A nanobody against a FeoA-like domain: mutations and their predicted effects on binding

The target is a ferrous iron transporter FeoA-like domain-containing protein, of which this sequence may be one domain: MIPLAFLPDGAKGIVRGIAGGYGVRRRLYELGFVEGTEVIVVRNMGAGPLIVSVYGSRLALGRGVAMKVLVEVGS
The binder at the start is a nanobody, numbered sequentially along its chain: EVKLVESGGGLVQPGGSLRLSCAASGSTFRLDSMGWYRQTPGKQRDLVADIETDGDAAYGDSVKGRFTISRDNTKNTVYLQMNSLKPEDTAVYYCYGITGFLKVYWGQGTQVTVSS

Backbone model:
């Protein structure tokens, strides 16, 4: 398992957990970041917040938030 | 439109302190993530710190223990207290904010210079 923030552009991860306070976890759960959900990194060039895709919707995550989303990398 | 206005940058000696502020103006009612990146010449921007509406904060490794981020949700303002400043902290510091996890706003940047 690694933080979502470490995935390069185009990579996929499966959500396995969310580190952080209750408020952050609740907000991410509402956006679809639940265990087993596929997250695709649209843009992670290191020059700003991550752009990801969850259920076909694009989201902008602060890098601190993306460090707390734990994913399993697979094909 | 949301505008982010940074203040508090400047020249300081090693070991000194500065406090940066970034106020969001326009028709904003709430920003989700707010925070700071910094850019040194010839490098991409690096995370300094960010903070969520509930106060949950994350820091870059090089500033952990020296910098403290905070926010005032009633003013849509984020603050960065920078202590024990080192020459390697010299950079342009950019404020950012995210609305609805969709739209990212950046400030114009404020220069921080740490030199003896």
């Amino acid at each position: 398992m690694i933080p979502l923030a470490f995935l390069p552009d185009g990579a996929k991860g499966i959500v396995r957990g969310i580190a952080g306070g209750y408020g952050v976890r609740r907000r991410l759960y509402e956006l679809g970041f639940v265990e087993g959900t596929e997250v695709i990194v649209v843009r992670n060039m290191g020059a700003g917040p991550l752009i990801v895709s969850v259920y076909g919707s694009r989201l902008a995550l602060g890098r601190g938030v993306a460090m707390k989303v734990l994913v399993e990398v697979g094909s | 439109e949301v505008k982010l206005v940074e203040s508090g940058g400047g020249l300081v000696q090693p070991g000194g302190s500065l406090r940066l502020s970034c106020a969001a103006s326009g028709s904003t009612f709430r920003l989700d993530s707010m925070g700071w990146y910094r850019q040194t010449p010839g490098k991409q921007r690096d995370l300094v710190a960010d903070i969520e509406t509930d106060g949950d904060a994350a820091y870059g490794d090089s500033v952990k223990g020296r910098f403290t981020i905070s926010r005032d949700n009633t003013k849509n303002t984020v603050y960065l207290q920078m202590n024990s400043l080192k020459p390697e902290d010299t950079a342009v510091y950019y404020c950012y904010g995210i609305t609805g996890f969709l739209k990212v706003y950046w400030g114009q940047g404020t220069q921080v210079t740490v030199s003896s």
All structures here are computed models, and each effect on binding reported below comes from a computational interface score, not from an experiment.

The D32Q variant of the binder is predicted to engage the target less strongly than the starting design does. In the start, D32 in CDR1 forms a salt bridge with the target's R27. Glutamine is polar but uncharged, so it cannot replace that salt bridge, which probably accounts for the loss. The model finds no reliable placement for the variant, so its new contacts cannot be read. The start remains the best design so far.

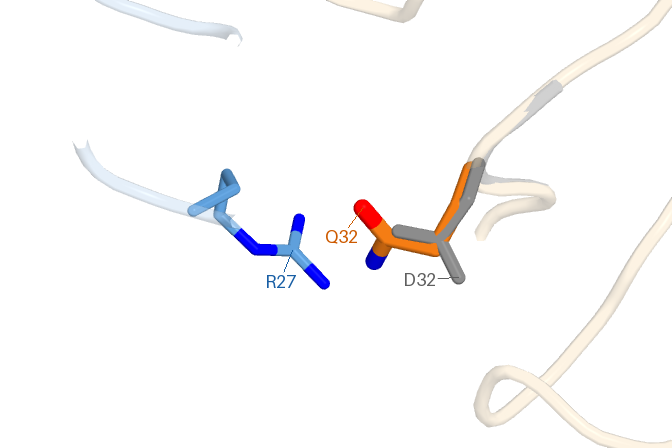
Close-up of D32Q, with the old side chain in gray, the new one in orange and the target's R27 in blue. Here and below, any dashes link polar atoms that lie close in one sampled model; a bond that most other predictions lack is treated as absent in the text.

With Y96E and L102W, both in CDR3, the binder may well bind the target less avidly, by prediction. Y96 packs against the target's P49, while L102 only grazes R58 and A60. A charged glutamate is a poor substitute for an aromatic ring resting on proline, which may be part of the trouble. The two mutations are made together, however, so neither can be blamed alone, and the variant's pose is uncertain. Neither is kept.

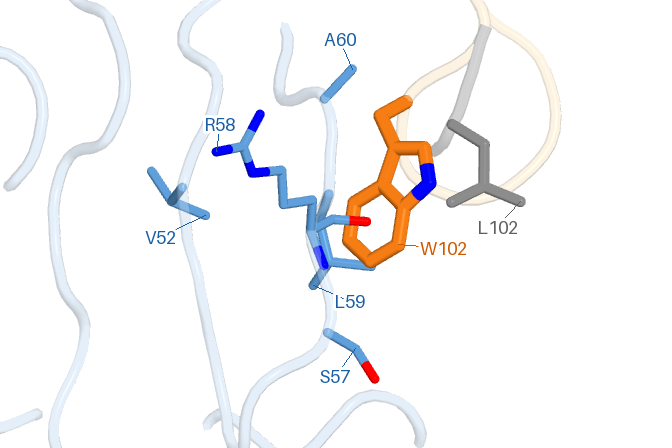
Close-up of L102W, with the target's V52, S57, R58, L59 and A60.

In the variant carrying D32P, D50S and F101L, predicted recognition of the target is poorer than in the best design so far, still the start. Three contacts are at stake: the salt bridge from D32 to R27, a hydrogen bond from the side chain of D50 in CDR2 to the backbone of the target's G64, and the packing of F101 in CDR3 on L31 and L61. Proline removes the charge at position 32, which probably contributes, but the shares of the three cannot be separated. No dependable pose emerges, and none of the mutations is carried forward.

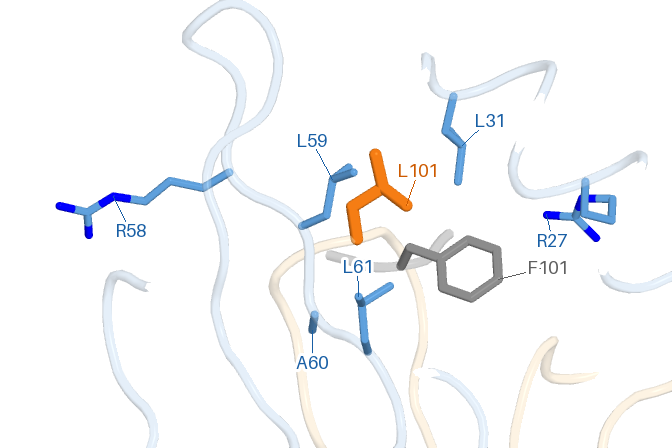
Close-up of F101L, with the target's R27, L31, R58, L59, A60 and L61.

Following G100R, the binder–target complex shows impaired binding in the prediction. G100 sits in CDR3 and makes no steady contact with the target, so no known interaction is being removed. The contacts therefore do not explain the result; at most, one can suspect that a long, charged side chain is hard to accommodate in this version of the loop. The modelled pose is unreliable, and G100 stays.

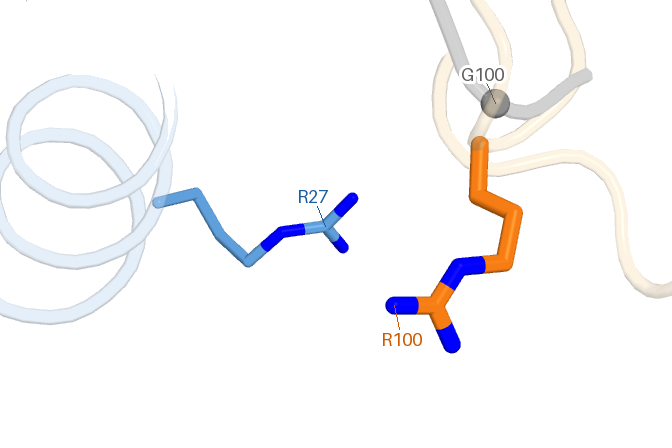
Close-up of G100R, with the target's R27.

The F101L variant of the binder, now with that mutation on its own, is predicted to engage the target less strongly than the best design so far does. F101 packs on the target's L31 and L61, and its backbone also shares a hydrogen bond with the backbone of A60. Leucine is still hydrophobic but lacks the aromatic ring, so weaker packing is the likely reason. The variant has no trustworthy pose to confirm this. Phenylalanine is retained.

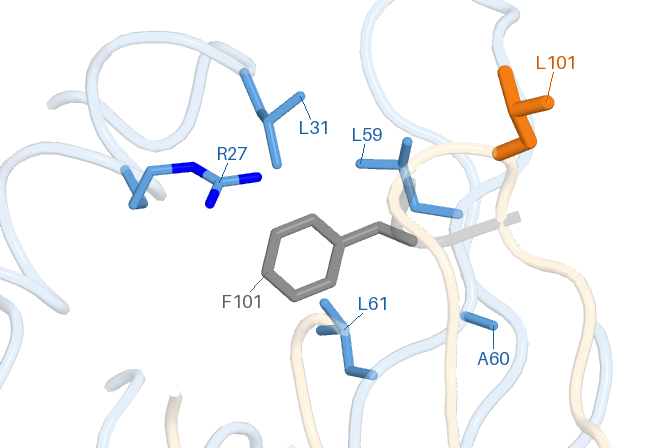
Close-up of F101L, with the target's R27, L31, L59, A60 and L61.

With D32L, I98V and F101R, the binder may well bind the target less avidly, according to the prediction. D32 holds its salt bridge with R27, I98 in CDR3 packs on P49, A60 and L61, and F101 covers L31 and L61. Arginine at 101 puts a positive charge where an aromatic ring met two leucines, a plausible source of loss. With three changes at once and no clear pose, that remains a suspicion. All three are dropped.

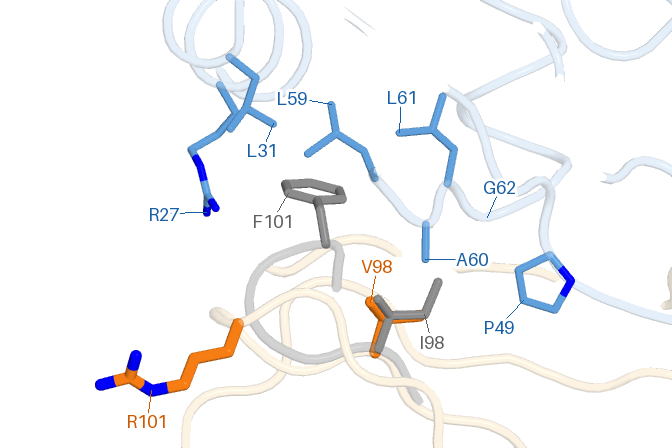
Close-up of F101R and I98V, with the target's R27, L31, P49, L59, A60, L61 and G62.

In the variant with D56L and A58G, both in CDR2, modelled recognition of the target is poorer than in the best design so far. D56 packs on the target's K68 and forms a salt bridge with it; A58 makes only a marginal contact with G64. Leucine has no charge to offer K68, which probably matters, though the effect of A58G is not isolated. The placement of this variant is uncertain, and the start still stands.

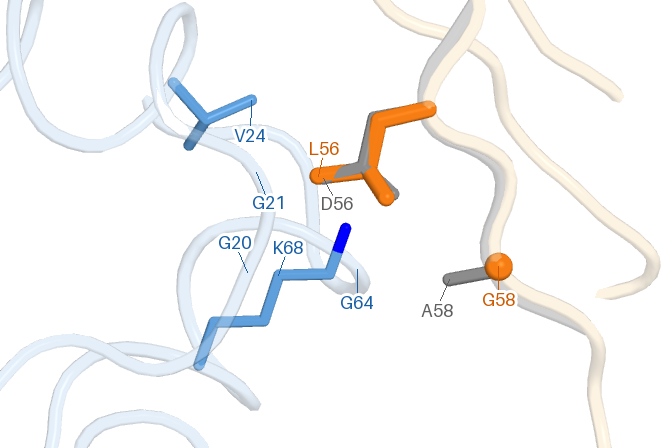
Close-up of D56L and A58G, with the target's G20, G21, V24, G64 and K68.

Following A58L, the binder–target complex shows improved binding in the prediction. Where A58 only brushes G64, L58 packs on both R63 and G64. The larger hydrophobic side chain probably gains by covering more of the target's surface. This is a single mutation, so the improvement belongs to it. A58L is carried forward, and the design containing it becomes the best so far.

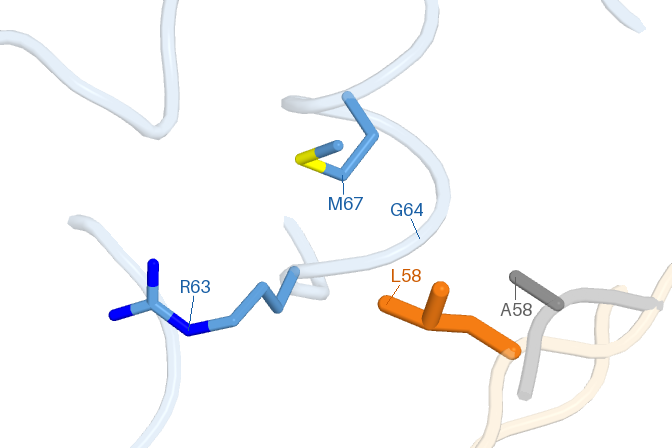
Close-up of A58L, with the target's R63, G64 and M67.

The T53I variant of the binder is predicted to engage the target about as strongly as the best design so far does. T53, in CDR2, has no steady contact with the target, and neither does I53. A swap from a polar to a hydrophobic side chain that touches nothing would be expected to change little. T53 is kept for now.

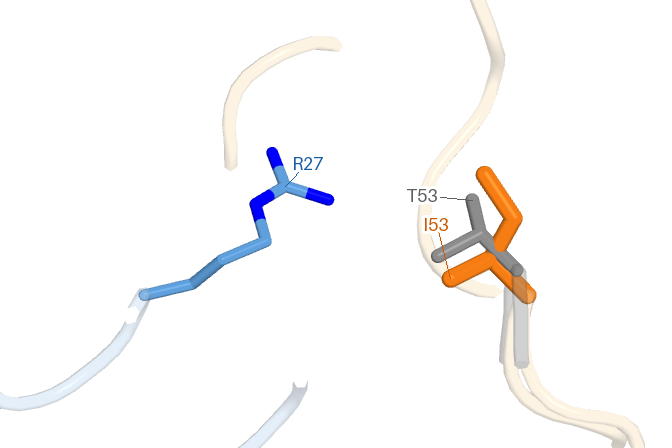
Close-up of T53I, with the target's R27.

With D50Q and E52M, the binder may well bind the target far less avidly, by prediction. The side chain of D50 now hydrogen-bonds to the backbone of both R63 and G64, and E52 packs on V65. Both mutations remove a negative charge from CDR2. Glutamine can still form hydrogen bonds, so the contacts alone do not account for so large a drop, and the pair cannot be untangled. No reliable pose is found, and neither mutation is kept.

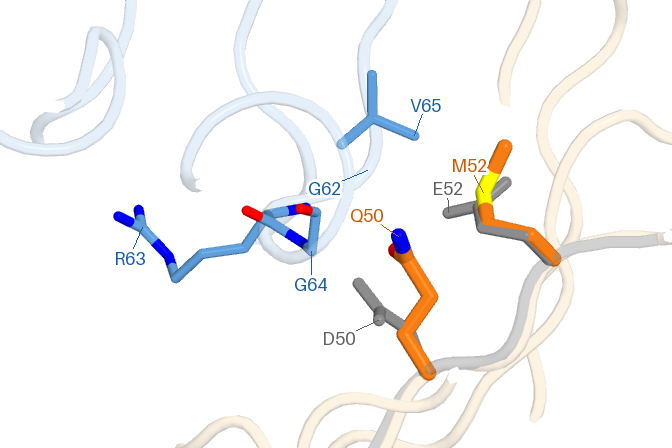
Close-up of D50Q and E52M, with the target's G62, R63, G64 and V65.

In the G100R variant, tried again now that L58 is in place, predicted recognition of the target is far poorer than in the best design so far. G100 still has no steady contact with the target, and the arginine again has no dependable placement. As before, the contacts give no explanation. L58 evidently does not make the substitution tolerable, and glycine stays.

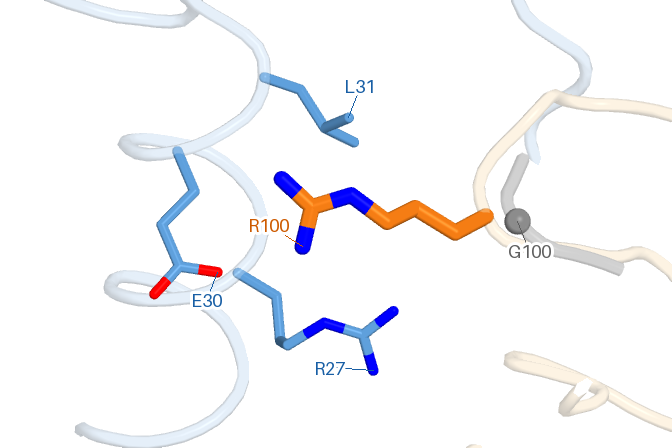
Close-up of G100R, with the target's R27, E30 and L31.

Following L102I, the binder–target complex shows essentially unchanged binding in the model. L102 lies lightly against the target's R58, L59 and A60; I102 touches R58 and A60 just as lightly. The two side chains are alike in size and hydrophobicity, which fits the result. The mutation is not carried forward.

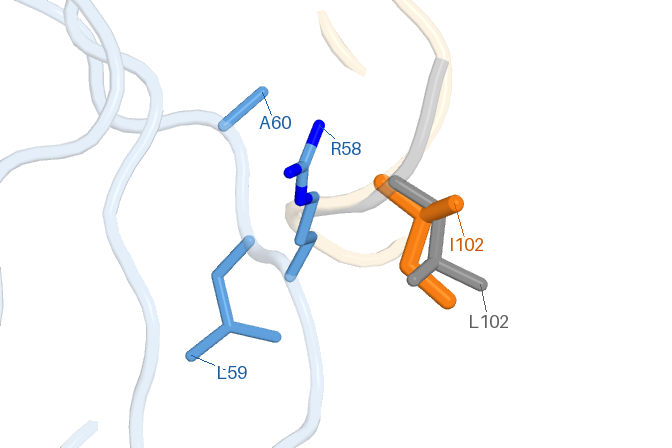
Close-up of L102I, with the target's R58, L59 and A60.

The variant of the binder with D32Q, D56A and L102M is predicted to engage the target far less strongly than the best design so far does. D32 and D56 form salt bridges with R27 and K68, while L102 contributes only light contact. Losing two negative charges that face two positive ones is the likely cause, although the three mutations are not tested separately here. The pose is unreliable, and all three are set aside.

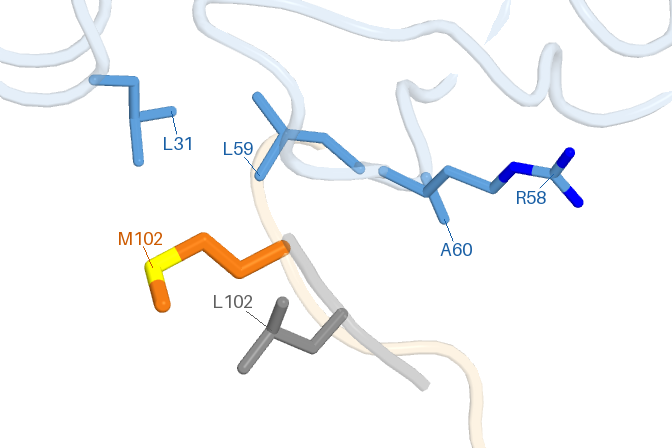
Close-up of L102M, with the target's L31, R58, L59 and A60.

With E52D and L102F, the binder may well bind the target far more avidly, by prediction. E52 packs on V65, whereas D52 packs on V24 and forms a salt bridge with K68. F102 itself has only a faint contact with A60. Nearby, D54 gains packing on G21 and G23 and a hydrogen bond from its side chain to the backbone of V24, while D50 loses its hydrogen bond to the backbone of R63. The new salt bridge probably helps, but the gain belongs to the pair. Both mutations are carried forward alongside A58L, in a new best design so far.

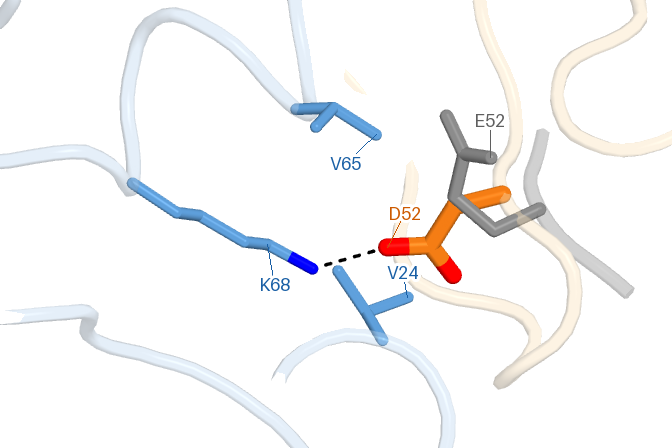
Close-up of E52D, with the target's V24, V65 and K68.

In the variant with D52A, L58I and V104Y, modelled recognition of the target is far poorer than in the best design so far. D52 provides the salt bridge with K68 and packing on V24, L58 packs on R63 and G64, and V104 in CDR3 packs on P49. Alanine cannot form the salt bridge, which probably accounts for some of the drop. How much the other two mutations add is unknown, and the pose is not clear enough to tell. None is kept.

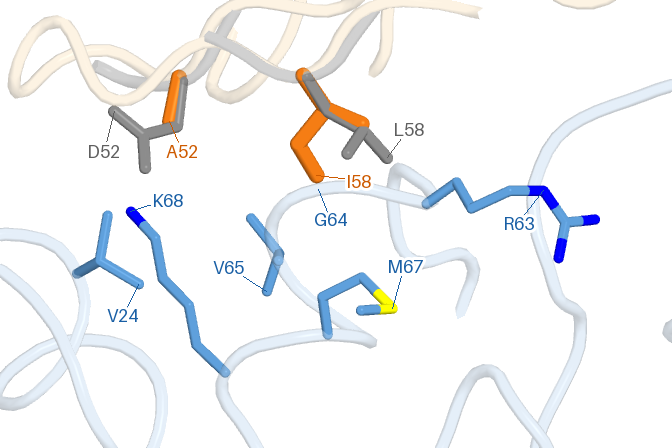
Close-up of L58I and D52A, with the target's V24, R63, G64, V65, M67 and K68.

Following D32S, T53I and G100R, the binder–target complex shows improved binding in the prediction. S32 gives up the salt bridge and barely reaches R27. I53, however, packs on G23 and V24, and R100 forms a salt bridge with E30 while packing on R27, despite the like charges there. F102 now packs on R27, as F101 withdraws from R27, L28 and L31. The new salt bridge may make up for the lost one, but the gain can be credited only to the three together. All three are carried forward, and this is the new best design so far.

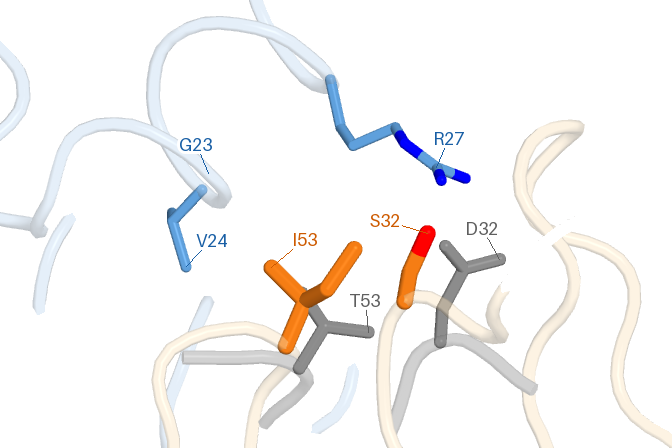
Close-up of T53I and D32S, with the target's G23, V24 and R27.

The D54N variant of the binder is predicted to engage the target far less strongly than the best design so far does. D54, in CDR2, packs on G21 and G23, and its side chain hydrogen-bonds to the backbone of G23 and V24. Asparagine is nearly the same size but uncharged, so the loss of the negative charge is the likely reason, perhaps through weaker hydrogen bonds. No reliable pose is available to check this. Aspartate stays.

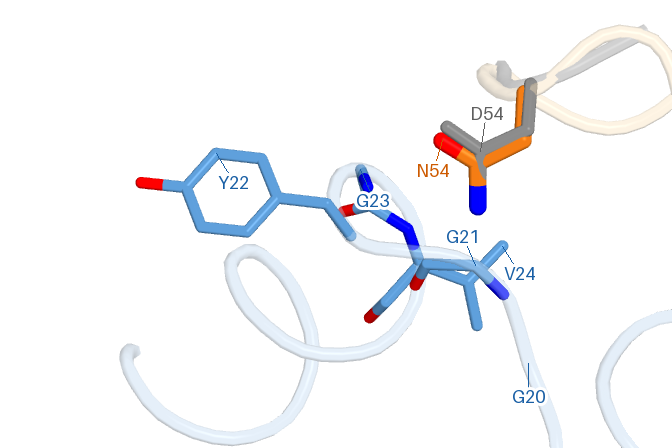
Close-up of D54N, with the target's G20, G21, Y22, G23 and V24.

With R30W, S33W and D50L, the binder may well bind the target far less avidly, by prediction. R30 in CDR1 hydrogen-bonds through its backbone to R27, S33 lightly touches G62 and V65, and D50 packs on G62 and hydrogen-bonds through its side chain to the backbone of G64. Leucine cannot form that last bond, a probable part of the loss, but two bulky tryptophans arrive at the same time. The pose is uncertain, and the mutations are not kept.

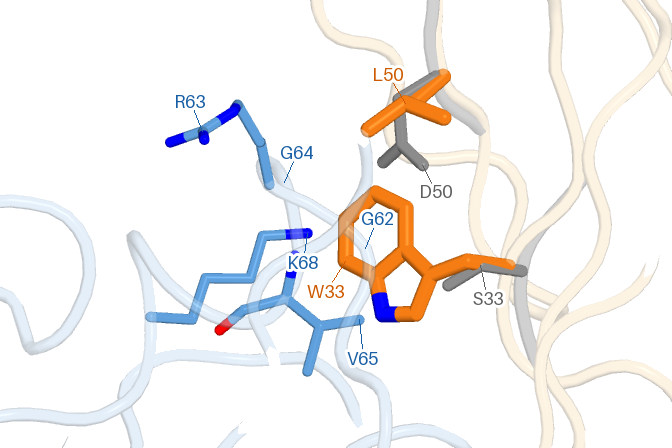
Close-up of D50L and S33W, with the target's G62, R63, G64, V65 and K68.

The overall best is therefore the design that combines A58L, E52D, L102F, D32S, T53I and G100R, predicted to bind far more strongly than the start: EVKLVESGGGLVQPGGSLRLSCAASGSTFRLSSMGWYRQTPGKQRDLVADIDIDGDALYGDSVKGRFTISRDNTKNTVYLQMNSLKPEDTAVYYCYGITRFFKVYWGQGTQVTVSS

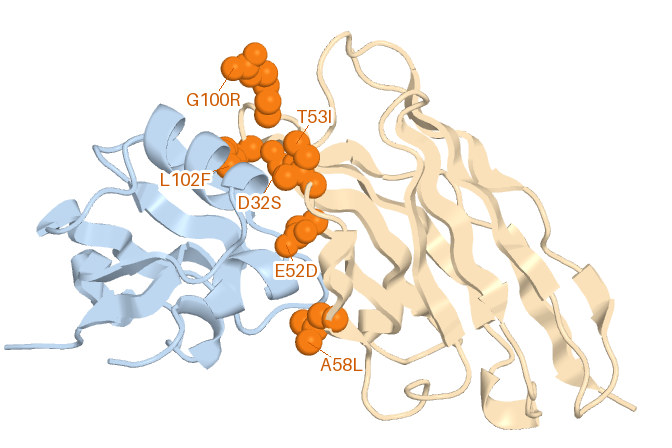
The whole final complex, with the target in pale blue, the binder in pale orange, and the side chains that differ from the start as orange spheres.

What this target seems to want, as far as the predictions go, is first of all an acidic CDR2. D54 has the clearest support: removing its charge alone is predicted to cost a great deal, and its side chain reaches the backbone of the target's G23 and V24. D52 and D56 both pair with K68, and D50 holds the backbone of G64. Every variant that replaces any of these three with an uncharged residue is predicted to do worse, though always in company with other mutations.

Position 58 favors a leucine that packs on R63 and G64, a gain seen with that mutation alone. Position 53 tolerates isoleucine, which is neutral at first and packs on G23 and V24 in the final design.

CDR3 calls for hydrophobic and aromatic side chains. Y96 and I98 pack on P49, as does the framework residue W106, and I98 also reaches A60 and L61. In the final design, F102 covers R27, L28, L31, L59, A60 and L61. Phenylalanine at 101 matters in the starting design, where leucine alone is predicted to be worse; its role after F102 arrives is untested. At 102, isoleucine does no better than leucine, and the benefit of phenylalanine is known only together with E52D.

The region around R27 and E30 depends on context. D32 pairs with R27, and replacing it goes with a predicted loss in every case but one, where S32 comes with I53 and R100. Likewise, R100 is predicted to be harmful alone, yet reaches E30 in that same combination. The predictions therefore favor treating these positions as a set, and they advise against neutralizing the CDR2 acids or placing charge where CDR3 meets the target's hydrophobic surface.